# An antibody Fv against a CBS domain-containing protein

A tyrosine at the end of a short helix marked this site on a CBS domain-containing protein from Nitrospinota, with an arginine on one side and acidic loop residues on the other. The structures and outcomes described here were all model predictions, untested by experiment.

Target: METQPVFLLDCNQSMEEAYQKMRSENVRHLAISEKEKIVGLLSVKDFANYYNFKFCAVINETDRVSRYAEEEILKIDCEATALHAAEIMCDHNVGSILVEKENDIVGIVTERGFLQRVVADGLDANNVKLSSIMNKPVLLDGHLPMDEALSCMRKNNVRHVVVTEDNKISGVISIKDLTIYCKHKFVYELDFGEPI

Starting Fv: VH: QVQLVQSGSELKKPGASVKVSCKASEYTFTKYAINWVKQAPGQGFEWMGWISTGTGKPTYAQGFTGRFVFSLDTSVSTAYLQISSLKAEDTATYYCANRGYSGLVYWGQGTTVTVSS VL: DVVMTQTPPSLPVNPGEPASISCRSSQSLRFFRRVYLLHWYLQKPGQSPQLLIYKAFDRASGVPDRFSGSGSGTDFTLKISWVEAEDVGVYFCSQSLNPRTTFGGGTKLEIK

Numbering runs sequentially along each chain. Antibody residues are marked VH or VL, and unmarked residues belong to the target. The tyrosine, Y68, began in contact with VL F32, R33 and V35 and with VH Y101.

## The light-chain loops and Y68

Step 1 looked at VL R to K at position 33 and VL N to D at position 98, and the predicted call was reduced binding. VL R33 had lain against Y68, A69 and E70, forming salt bridges with E70 and D177, while VL N98 had no lasting contact. The variant could not be placed reliably. Lysine keeps the charge but lacks the flat guanidinium group that may have helped reach both acids.

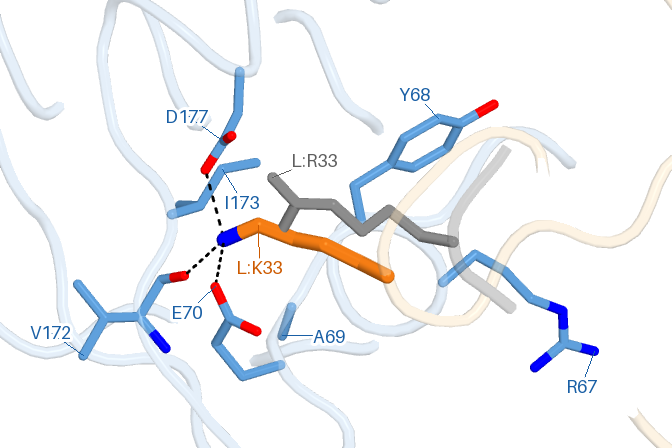
VL R to K at position 33 near Y68, E70 and D177, with the old side chain gray, the new one orange and target residues blue. Here and below, any dashes link polar atoms that lie close in one sampled model; some don't hold up in repeat predictions, and the text doesn't count them.

Step 2 modeled VL F to I at position 32 and VL N to I at position 98, which appeared to impair binding. VL F32 had rested on Y68 and I180, a surface that branched isoleucine might cover less well. No dependable complex emerged to check this.

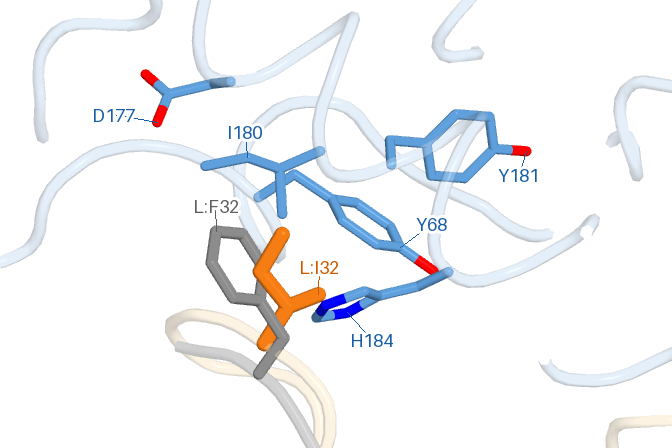
VL F to I at position 32 near Y68 and I180.

With VH S to G at position 52 and VL R to K at position 33 applied in step 3, predicted binding was reduced. The binding mode was again uncertain. VH S52 had held no stable contact, so suspicion fell on the lysine.

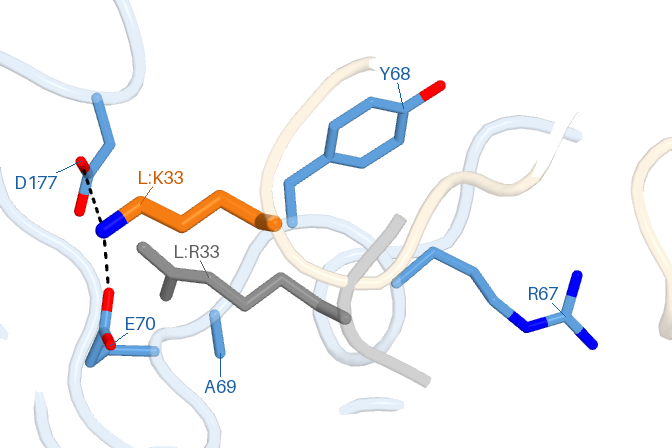
VL R to K at position 33 near E70 and D177.

Step 4, VL R to K at position 33 with VL D to M at position 58, was computed to bind more loosely. Neutral methionine could not replace the salt bridge from VL D58 to R67, and no convincing pose was found. The recurring lysine was a plausible common cause, though never tried alone. The starting Fv remained the working design.

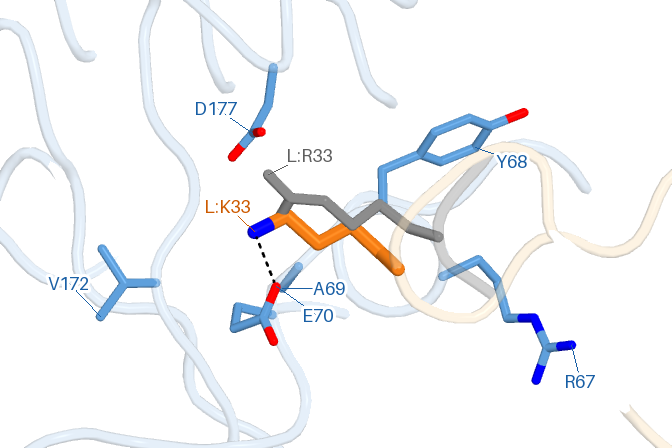
VL R to K at position 33 near R67, E70 and D177.

## Along the helix from H184 to E189

Step 5 examined VH K to R at position 31 and VL F to K at position 31, and the prediction was enhanced binding. VH K31 had grazed R23, whereas the arginine brushed K54 and E189, perhaps benefiting from the acid. VL K31 lay on H184 as the phenylalanine had. Elsewhere, VL Y54 gained a hydrogen bond to the T62 backbone, and VH Y101 lost its bond to Y68. These small changes did not clearly explain the gain. Both mutations were carried forward.

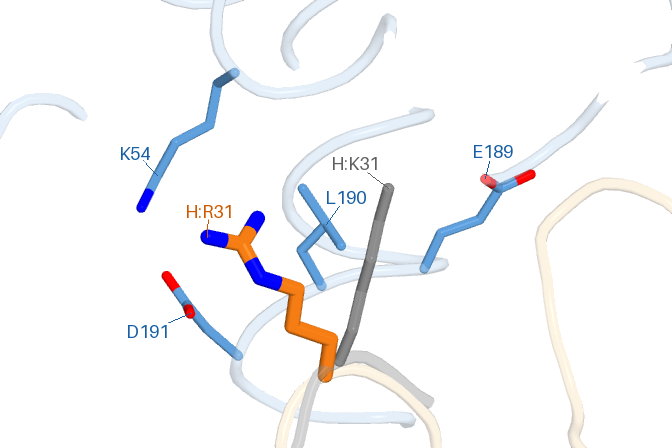
VH K to R at position 31 near K54 and E189, with the old binder laid onto the new pose.

Step 6 modeled VH G to T at position 100 and VH Y to F at position 101, which appeared to enhance binding. The threonine added a light touch on E189 to the glycine's on Y188. VH F101 kept the packing against H184, K185 and Y188, shedding a hydroxyl that had already lost its partner and may have been costly to bury. Although VL R33 stopped packing against Y68, the pair joined the working design.

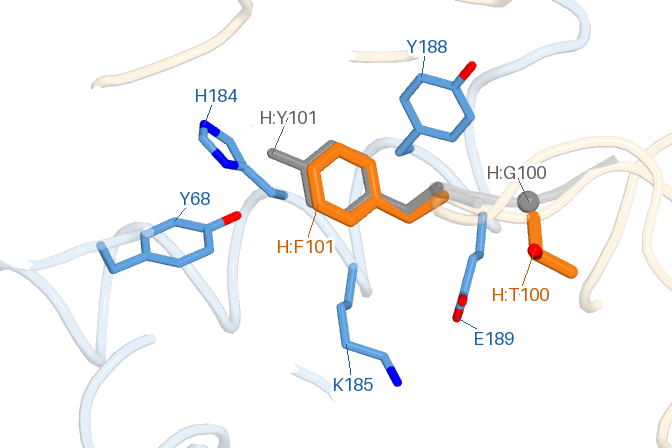
VH G to T at position 100 and Y to F at position 101 near H184, K185 and Y188.

With VH Y to R at position 32 and VL V to I at position 35 applied in step 7, predicted binding fell sharply. VH Y32 had lain against E189, but the arginine, despite its complementary charge, only skimmed P195. VL I35 retained the valine's contacts with R67 and Y68. The Fv shifted, possibly from losing the ring or accommodating the extra bulk.

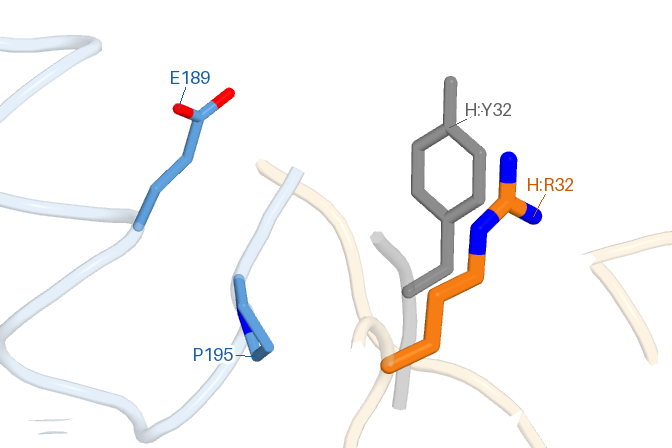
VH Y to R at position 32 near E189 and P195.

Step 8, VH F to W at position 101 with VL V to Q at position 35, was likely looser than the working design, according to the model. Tryptophan added contact with Y181 and a hydrogen bond to D63. Glutamine hydrogen-bonded to Y68 but left R67. The pose moved, separating VH Y32 from E189 and costing VL R33 its contacts with A69 and the Y68 backbone. The new bonds apparently did not repay that displacement.

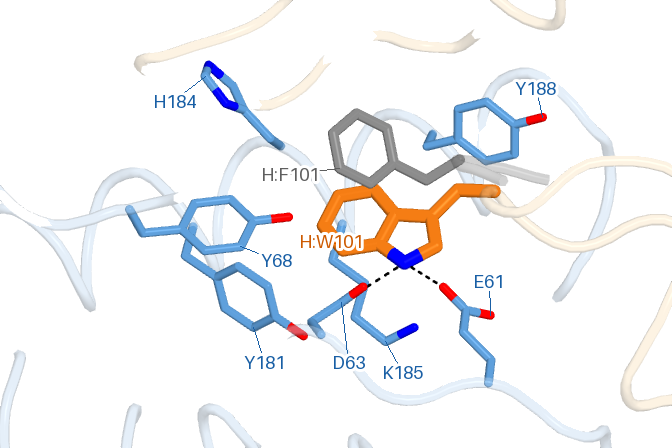
VH F to W at position 101 near D63, Y181 and Y188.

Step 9 looked at VL F to Y at position 32 and VL P to L at position 99, and the predicted call was stronger binding. The tyrosine preserved packing on Y68, I180 and H184, and its hydroxyl found a partner in D177. Where proline had grazed E194, leucine lay against the Y188 ring. VH R31 and R99 also gained hydrogen bonds to the backbones of F55 and Y188, respectively, and VH W50 settled against D191. Both mutations were kept, with the credit undivided.

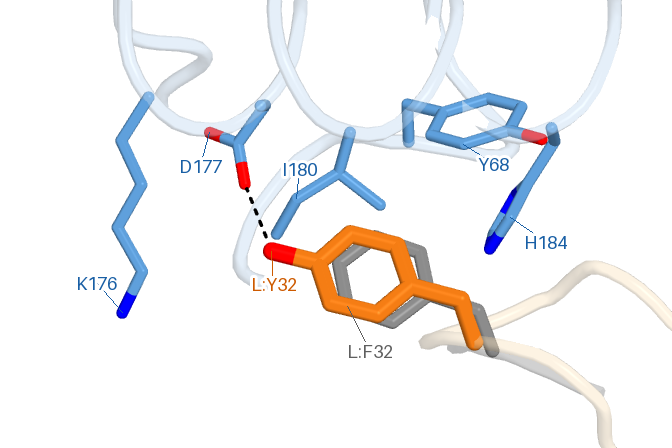
VL F to Y at position 32 near Y68, D177 and I180.

## The flanks at T62 and D191

Step 10 modeled VH W to Y at position 50 and VL Y to N at position 54, which appeared to leave binding about the same. Both smaller side chains drew back. VH Y50 only brushed D191, and VL N54 only brushed T62, giving up packing on E61 and the backbone hydrogen bond. These contacts seemed dispensable, but the working design stood.

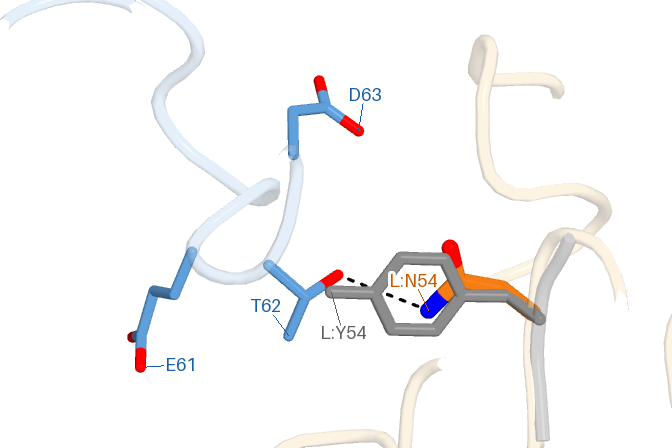
VL Y to N at position 54 near E61 and T62.

With VH S to N at position 52 and VL L to M at position 97 applied in step 11, predicted binding was maintained. Serine had packed against and hydrogen-bonded to D191, and asparagine bonded to its backbone instead. Methionine, like leucine, hardly reached Y188. A new contact between VH V105 and I59 brought no evident benefit, and neither mutation was adopted.

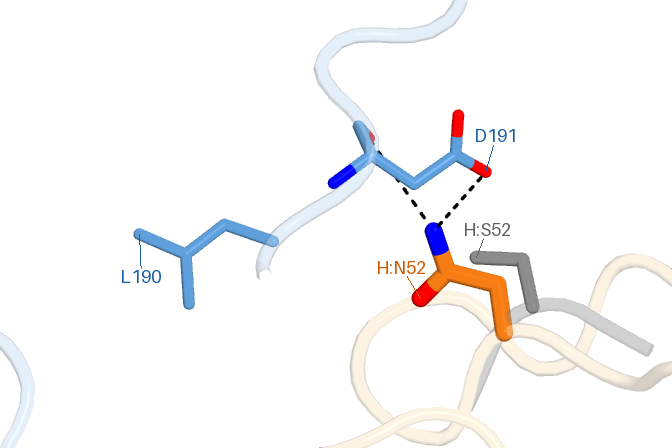
VH S to N at position 52 near D191.

## The charges around R67

Step 12, VL R to I at position 34 with VL Y to S at position 54, was computed to bind far more loosely. VL R34 had shared a backbone hydrogen bond with R67 and, despite that neighbor's like charge, formed salt bridges to E71 and E165. Isoleucine could form neither bridge, and the complex became uncertain. Since VL position 54 had tolerated asparagine, the lost arginine was the likelier cause.

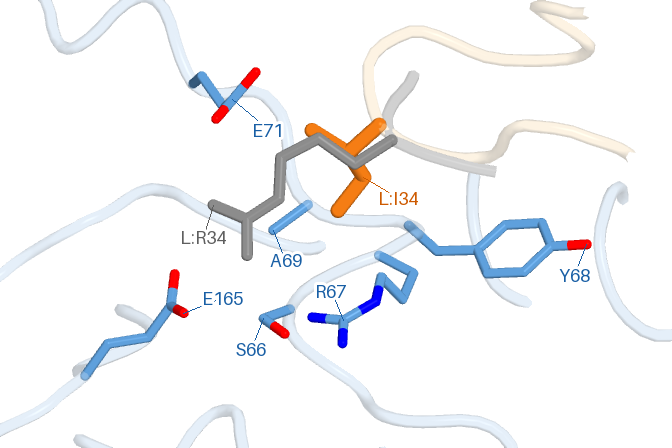
VL R to I at position 34 near E71 and E165, with the variant laid onto the earlier pose.

Step 13 examined VL R to F at position 33 and VL F to T at position 57, and the prediction was reduced binding. Phenylalanine covered Y68, A69 and E70 but forfeited both salt bridges and the hydrogen bond to the Y68 backbone. Threonine exchanged packing on R67 for a hydrogen bond. Together with the lysine variants, this suggested that VL R33 contributed both shape and charge.

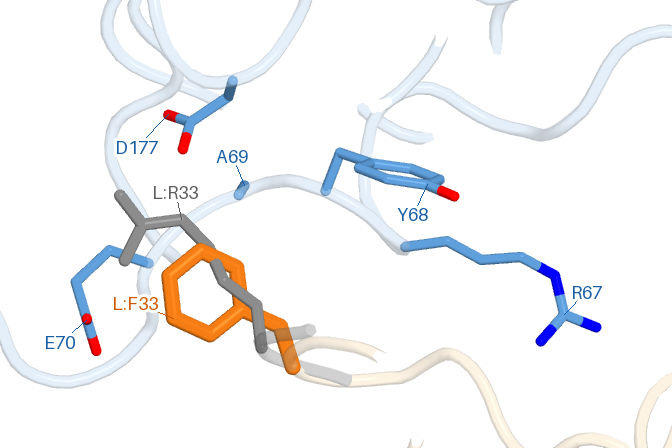
VL R to F at position 33 near Y68, E70 and D177.

Step 14 modeled VL R to S at position 34 and VL D to Y at position 58, which appeared to impair binding severely. The mutations removed the charges that had paired with E71 and E165 and with R64 and R67, respectively. No reliable pose remained, plausibly because both sets of salt bridges were gone.

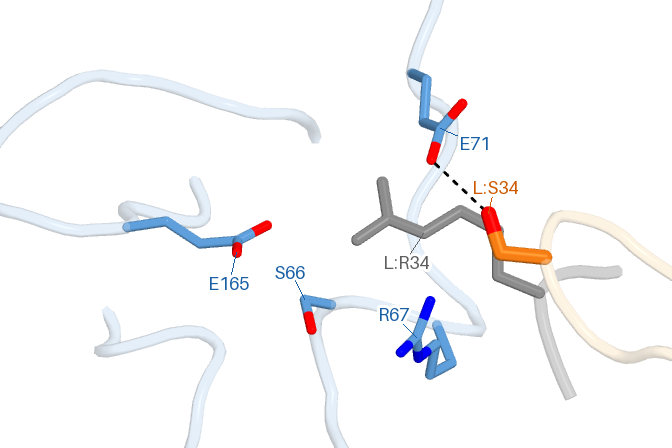
VL R to S at position 34 near R67, E71 and E165.

## The whole interface

The best design came from step 9. It carried VH R31, T100 and F101 with VL K31, Y32 and L99, and was predicted to bind far better than the start, through a confidently modeled interface.

Final Fv: VH: QVQLVQSGSELKKPGASVKVSCKASEYTFTRYAINWVKQAPGQGFEWMGWISTGTGKPTYAQGFTGRFVFSLDTSVSTAYLQISSLKAEDTATYYCANRTFSGLVYWGQGTTVTVSS VL: DVVMTQTPPSLPVNPGEPASISCRSSQSLRKYRRVYLLHWYLQKPGQSPQLLIYKAFDRASGVPDRFSGSGSGTDFTLKISWVEAEDVGVYFCSQSLNLRTTFGGGTKLEIK

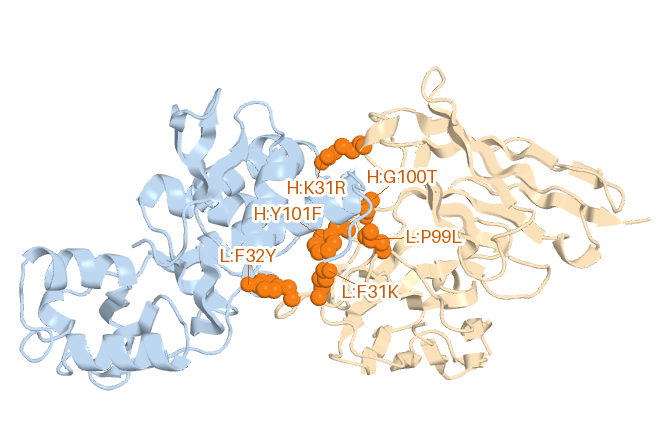
The final complex, with the target pale blue, the binder pale orange and side chains that differ from the start as orange spheres.

Because mutations came in pairs, individual preferences remained inferences. The predictions favored arginines at VL 33 and 34 facing E70, D177, E71 and E165, and aspartate at VL 58 facing R64 and R67. Around Y68, they favored a small valine at VL 35 and a tyrosine at VL 32 that could reach D177. Y188 suited phenylalanine at VH 101 and leucine at VL 99, while E189 suited arginine at VH 31 and tyrosine at VH 32. VH 50 and 52 and VL 54 and 97 allowed some latitude. The changes to avoid were replacing either VL arginine, even with lysine at position 33, removing the acid at VL 58, and adding bulk or polar bonds that displaced the Fv.